User: The target is a Sushi domain-containing protein from Ditrysia: MLVCLRNVELYRGDLSRTKVMEDKRRCGHPAVPPNARVSLSNSDIVPGTLATYECDEGYELFGGHQKECTVRGDWKGDSPFCGT

The starting minibinder is: MRKLSDEEFLQMFMNIMQRSFERSLEQLPELGKGEDIEDFIRNVLQQLRDHARWLRGELKKRGINPEEAEDFVDEVAERLEERFEEIAEELLEQ

In silico complex, binder last:
């Protein structure tokens, strides 16, 4: 299973630069830090989809508030942190 | 946040990272059909790395000995990554 995780990363970087929208084009559900919520500009999570973060009431957002799904299947942008 | 002592800040941040990791593990079984669990796992690990990098930057700004802070953050991040990979391996067996 750990090998599968590594193979996915290597595969993403080496062989999957296709212009056709394949399964690899989806970035997967973004990680959500504690005391935050995320909204997606497209529920299909295709390249160009924006993940916008907001902190729950009483918390202040640090870092980036938005990430973008790239054609490589990665979320671009720094992960936010919600603190008091 | 200068309101807290540097030690209290570090402890708070590490607790938040641990809680974030635990919450992410609870979400794994509830991912929708068609979502790639491996992609979600990769995203959670990237979030952990981003937060560790942010923490290291904050400690340097506060003048905390970067060697001591870096060792602590690296140890915690390594332990969390190992635990996450173990749990993910169990879930992928299903």
């Amino acid at each position: 299973m750990l090998v599968c995780l590594r193979n996915v990363e290597l595969y993403r970087g080496d062989l999957s630069r296709t212009k056709v929208m394949e399964d690899k084009r989806r970035c997967g559900h973004p990680a959500v830090p504690p005391n935050a919520r995320v909204s997606l500009s497209n529920s299909d999570i295709v390249p160009g989809t924006l993940a916008t973060y907001e902190c729950d009431e009483g918390y202040e957002l640090f870092g980036g508030h938005q990430k973008e799904c790239t054609v490589r299947g990665d979320w671009k942008g720094d992960s936010p942190f919600c603190g008091t | 946040m200068r309101k807290l002592s540097d030690e209290e800040f570090l402890q708070m941040f590490m607790n938040i990272m641990q809680r974030s990791f635990e919450r992410s593990l609870e979400q794994l079984p509830e991912l929708g059909k068609g979502e790639d669990i491996e992609d979600f796992i990769r995203n959670v690990l990237q979030q952990l790395r981003d937060h560790a990098r942010w923490l290291r930057g904050e400690l340097k700004k506060r003048g905390i000995n970067p060697e001591e802070a870096e060792d602590f953050v690296d140890e915690v991040a390594e332990r969390l990554e190992e635990r996450f990979e173990e749990i993910a391996e169990e879930l992928l067996e299903q």

All structures and binding effects here are predictions from computer-modelled interfaces, not measurements. What do F13W, G34H and E85I do to the binder?

Reply: Predicted affinity is about the same, so the parent sequence stays. Binder Ile85 gains a contact with target Val8, to no evident benefit, while binder positions 13 and 34 have no steady partner before or after.

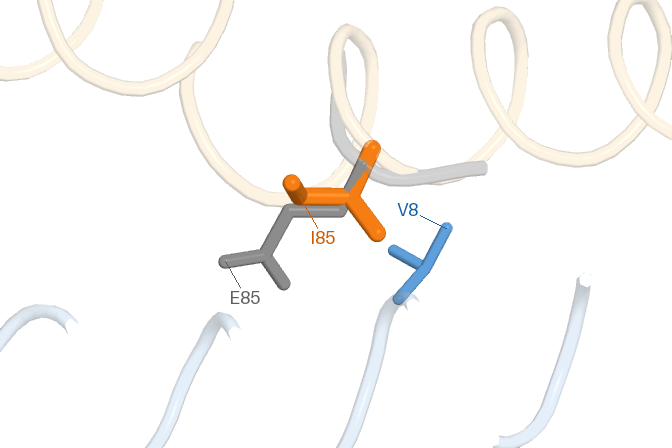
E85I near target Val8, with the old binder overlaid on the new pose; the old side chain is gray, the new one orange and target residues blue. Throughout, dashed lines are the polar contacts of just the one model drawn; only those that persist from model to model count as bonds in the text.

User: How about R42K with E89Q?

Reply: The modelled interaction is essentially unchanged, and neither swap is kept. Although the pose shifts, binder Lys42 preserves arginine's salt bridge to target Asp74 and hydrogen bond to the Gly73 backbone, suggesting either positive side chain serves. Binder Gln89 loses only a glancing touch on target Met1 and Leu2.

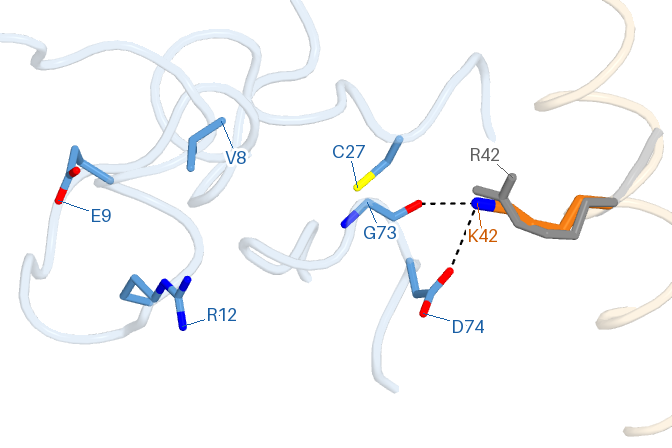
R42K among target residues including Cys27, Gly73 and Asp74.

User: What comes of R23E, E38R and E85R?

Reply: This step is expected to make little difference, and the parent sequence stands. The pose moves, but binder Glu23 rests against target Pro34 as arginine did. The other charge reversals fall at positions with no lasting target contact.

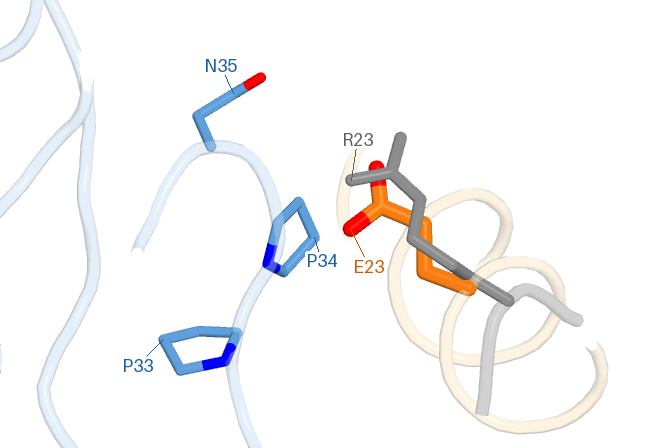
R23E beside target Pro33, Pro34 and Asn35, with the old binder overlaid on the new pose.

User: And R42F with Q47N?

Reply: Predicted affinity is far lower, so both are dropped. Phenylalanine cannot reproduce binder Arg42's polar bonds to target Gly73 and Asp74, and asparagine is shorter than binder Gln47, which lies against target Ala31, Pro33 and Ser79. Either loss could matter, but the variant has no reliable pose to inspect.

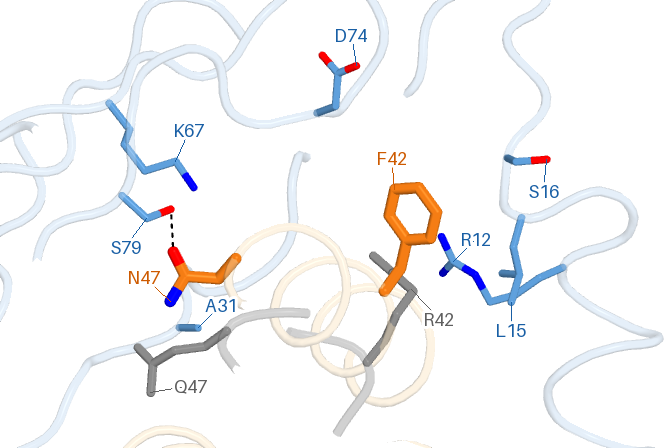
Q47N and R42F with target residues including Ala31, Asp74 and Ser79.

User: What happens with I16E and Q47V?

Reply: They are expected to hurt badly and are not kept. The binder's placement becomes uncertain. Plausibly, a charge is unwelcome where binder Ile16 met target Phe81, or the short, branched Val47 cannot fill the space glutamine occupied on the binder's second helix.

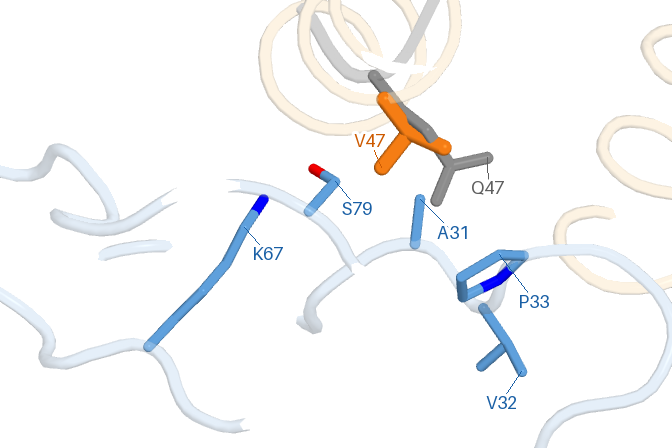
Q47V near target Ala31, Val32, Pro33 and Ser79.

User: What about F21V and D39L?

Reply: The modelled interaction gets stronger, and this becomes the parent sequence. Binder Asp39 only grazed target Arg26, Cys27 and Gly28, whereas Leu39 settles against Cys27 and Gly28, a patch that may suit a nonpolar neighbour. Binder Arg42 gains a hydrogen bond to the target's Cys27 backbone, while binder Ser20 loosens from target Pro34. Position 21 stays off the interface, making Leu39 the likelier contributor, though it is not tested alone.

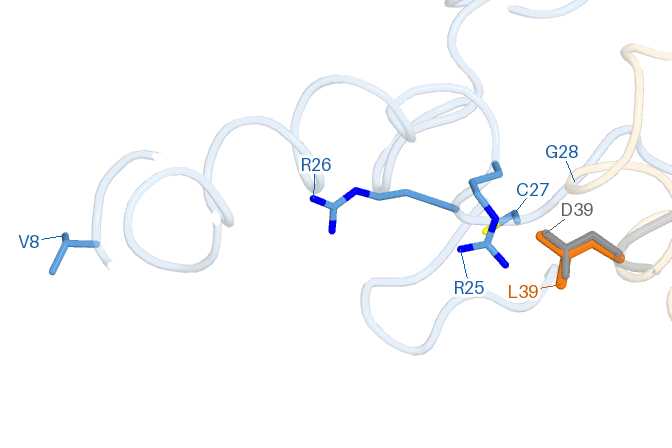
D39L beside target Arg26, Cys27 and Gly28.

User: How do M12F and I16L fare?

Reply: Predicted affinity is higher, and both carry forward. Binder Met12 had no steady contact, but Phe12 reaches target Phe81 and Gly83. Binder Leu16 keeps isoleucine's contact with target Phe81 and adds Pro34. Together they seem to cover this hydrophobic surface more fully. Binder Asn43 also gains a hydrogen bond to the target's Gly28 backbone.

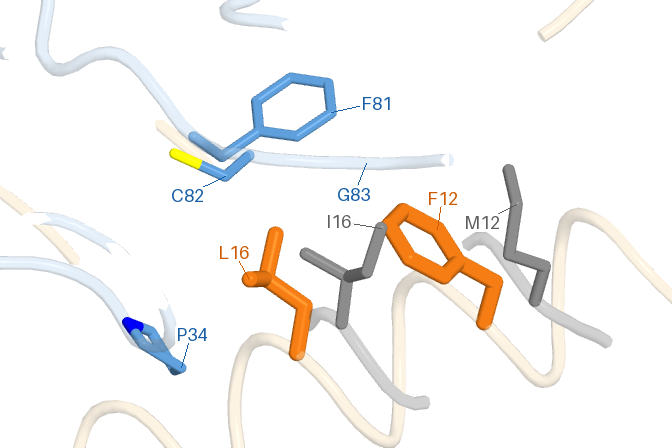
I16L and M12F with target Pro34, Phe81, Cys82 and Gly83.

User: What do S20I, N43R and L45R do?

Reply: The modelled interaction gets much weaker, so the parent sequence stays. No dependable pose emerges. Binder Asn43 hydrogen-bonded to the target backbone at Cys27, Gly28 and His29, and a long arginine may not fit there. Binder Ser20 only brushed the target and Leu45 had no steady contact, but their swaps could also disturb the helices.

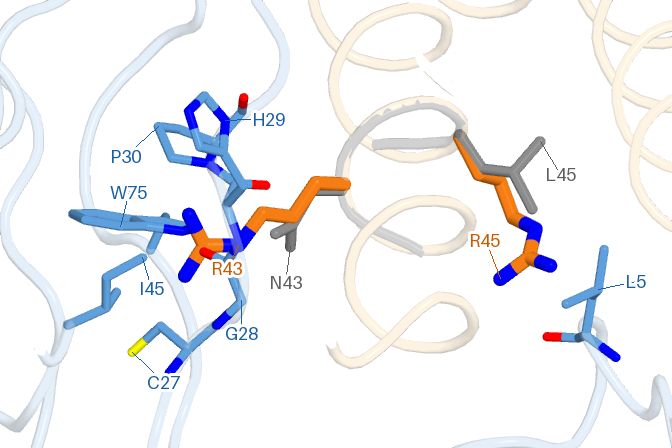
N43R and L45R, overlaid on the earlier pose, near target Cys27, Gly28, His29 and Trp75.

User: And L31H with I41L?

Reply: This step is expected to hurt and is set aside. Leu31, in a binder loop, leaned on target His29; histidine loses that contact and the pose shifts. Binder Trp54 also leaves target Gly63. Position 41 has no steady contact either way, so any effect there is probably indirect.

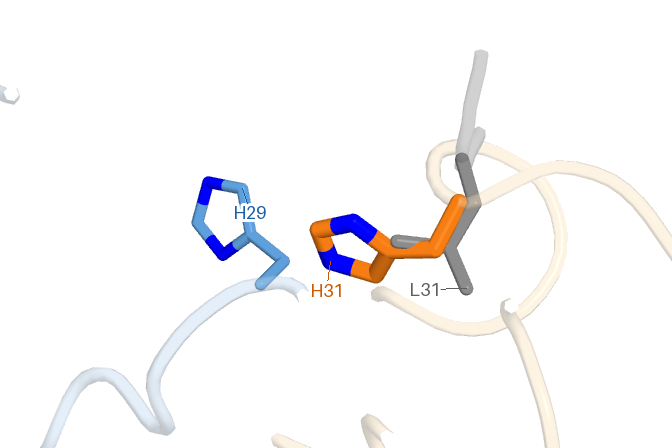
L31H beside target His29.

User: What follows from F13I and L16M?

Reply: Predicted affinity is lower, and neither is kept. Both binder positions retain their target partners, Phe81 for 13 and Pro34 and Phe81 for 16. However, binder Phe12 loses target Phe81, and binder Trp54 loses target Gly63. The new shapes may unsettle neighbouring packing despite remaining hydrophobic.

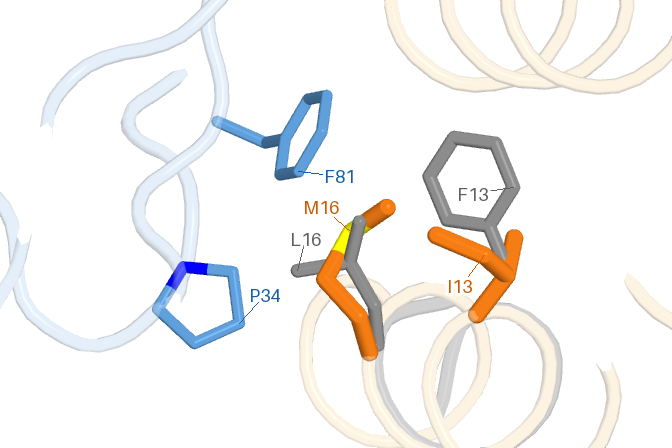
L16M and F13I with target Pro34 and Phe81.

User: How about Q47A, D50E and E93D?

Reply: These are expected to hurt greatly and are discarded. Binder Ala47 merely skims target Ala31 and Ser79 and no longer reaches Pro33, while binder Trp54 loses target Gly63. Binder Glu50 keeps aspartate's hydrogen bonds to target Ser79, and position 93 remains off the interface. Lost bulk at 47 is thus the likeliest cause.

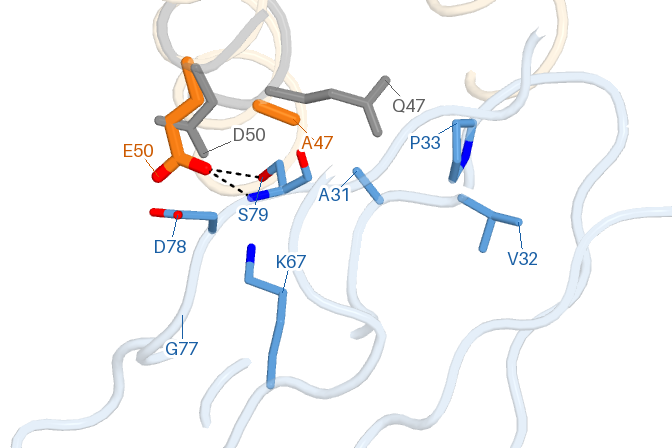
D50E and Q47A near target Ala31, Pro33, Asp78 and Ser79.

User: What about L31H with Q47F?

Reply: Predicted affinity is much lower, leaving the parent sequence in place. The complex cannot be modelled with confidence. A rigid ring at binder position 47 may crowd target Ala31, Pro33 and Ser79, but this step also removes the binder leucine that met target His29.

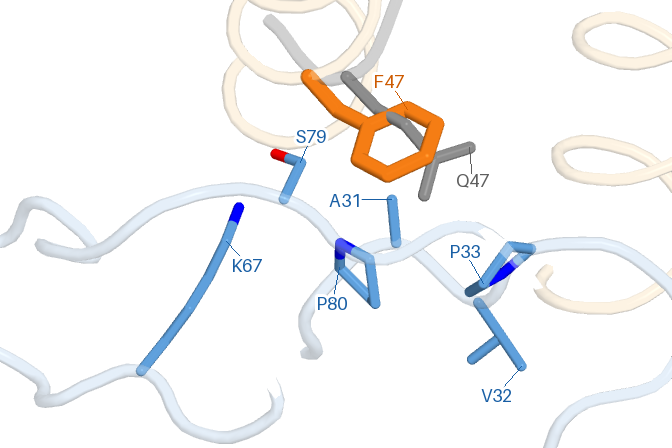
Q47F among target Ala31, Pro33, Ser79 and Pro80.

User: And Q47M with E85D?

Reply: The modelled interaction gets weaker, so the pair is dropped. Binder Met47 keeps glutamine's partners and adds target Val32, position 85 has no steady contact before or after, and binder Trp54 loses target Gly63. These contacts do not clearly explain the decline.

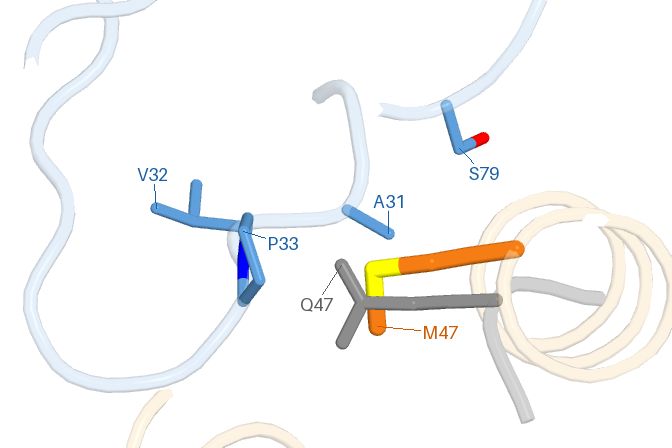
Q47M with target Ala31, Val32, Pro33 and Ser79.

User: What do F13M, E35Q and E85Y change?

Reply: They are expected to hurt, and none is retained. Binder Met13 loses phenylalanine's contact with target Phe81, binder Gln35 loses a faint touch on target His29, and binder Tyr85 finds no steady partner. The pose shifts, perhaps because of the thinner packing.

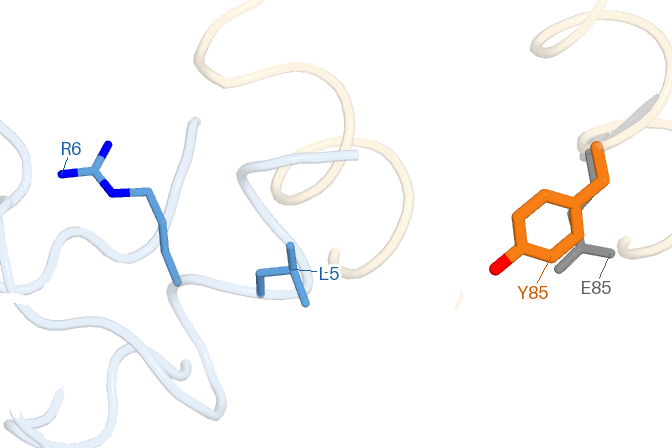
E85Y near target Leu5 and Arg6.

User: How do Q47M, W54Y and L55F fare?

Reply: Together they are expected to help, and all join the parent sequence. Binder Phe55 reaches target Phe81, which leucine did not, and binder Tyr54 keeps that same partner while giving up target Gly63. Binder Met47 again adds target Val32. Meanwhile, binder Phe13 leaves target Phe81, and binder Arg42 trades its salt bridge with target Asp74 for packing. Since Q47M fared worse alongside E85D, the rearranged aromatic rings may supply the gain, though no variant isolates them.

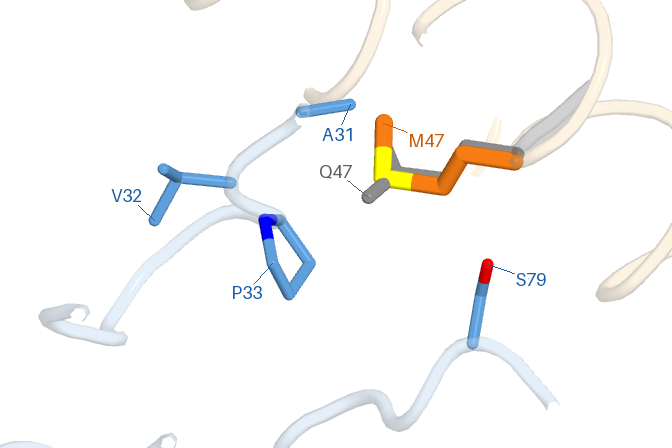
Q47M beside target Ala31, Val32, Pro33 and Ser79.

User: What happens with F40W and N43K?

Reply: The modelled interaction gets far weaker, and both are rejected. Binder Lys43 keeps asparagine's backbone hydrogen bonds, but binder Trp40 sits on target Ala31, whereas phenylalanine covered His29 and Pro30. Binder Leu39 comes off target Cys27 and Gly28, and binder Gln27 loses its hydrogen bond to target His29, though binder Ser20 regains target Pro34. The larger side chains may pry this region apart.

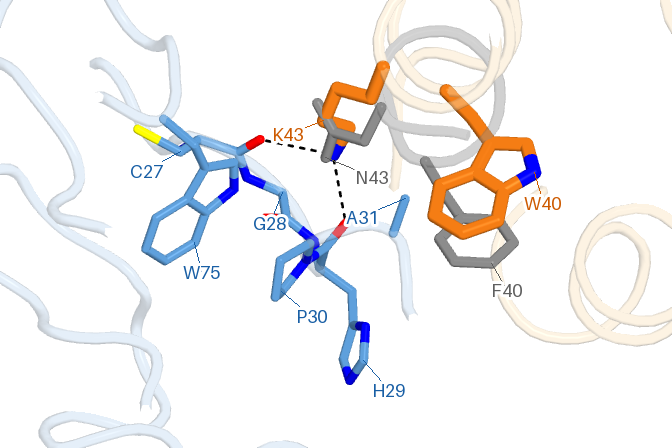
N43K and F40W with target Cys27, Gly28, His29, Pro30 and Ala31.

User: And L16V with R23M?

Reply: Predicted affinity is lower, so the parent sequence holds. The binder's shorter Val16 loses target Phe81 and scarcely reaches Pro34. Binder Arg23 lay against target Val32 and hydrogen-bonded to the Pro33 and Ala36 backbone; methionine's side chain cannot donate those bonds and simply rests on Pro34. Both losses may contribute.

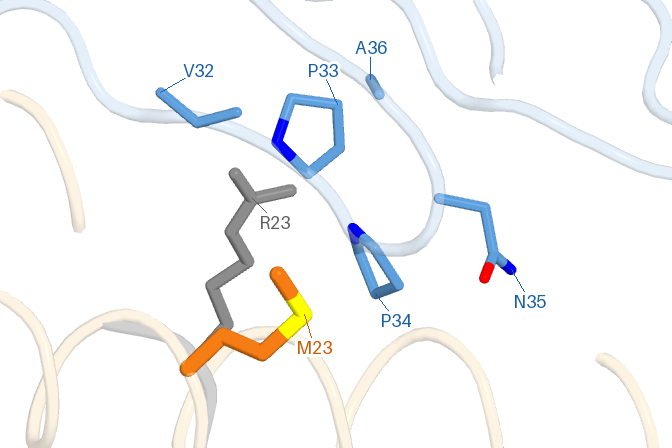
R23M near target Val32, Pro33, Pro34 and Ala36.

User: Which design comes out best overall?

Reply: The one carrying M12F, I16L, F21V, D39L, Q47M, W54Y and L55F, with predicted affinity far higher than at the start: MRKLSDEEFLQFFMNLMQRSVERSLEQLPELGKGEDIELFIRNVLQMLRDHARYFRGELKKRGINPEEAEDFVDEVAERLEERFEEIAEELLEQ

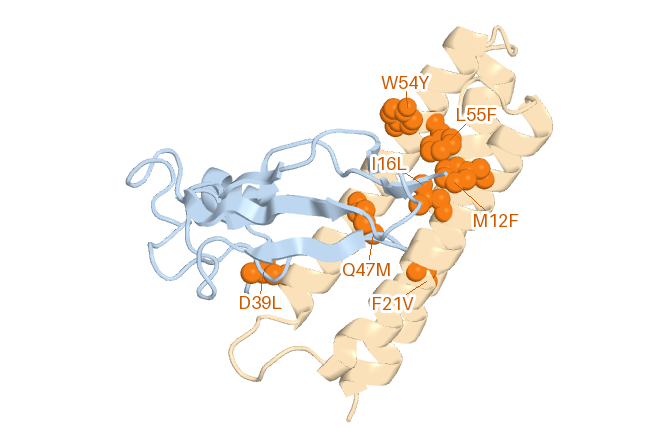
The final complex, with the target pale blue, the binder pale orange and side chains that differ from the start as orange spheres.

User: What does this target want from a binder?

Reply: The predictions favor hydrophobic cover over target Phe81 and Pro34, supplied by binder Leu16 and aromatic rings at 12, 54 and 55. Along target Cys27 to Pro30, they favor nonpolar packing from binder Leu31, Leu39 and Phe40. Between these patches, binder position 47 seems to need a fairly long, flexible side chain such as glutamine or methionine.

The favored polar contacts largely address the target's backbone: binder Arg23 bonds to target Pro33 and Ala36, binder Arg42 to target Cys27 and Gly73, binder Asn43 to target Cys27 through His29, and binder Asp50 and His51 to target Ser79 and Pro80, respectively.

On the binder, the predictions argue against short or aromatic residues at 47, charged or smaller ones at 16, histidine at 31, losing the positive charge at 42, and extra bulk at 40 and 43. Every step combines swaps, so these preferences for single positions remain inferences.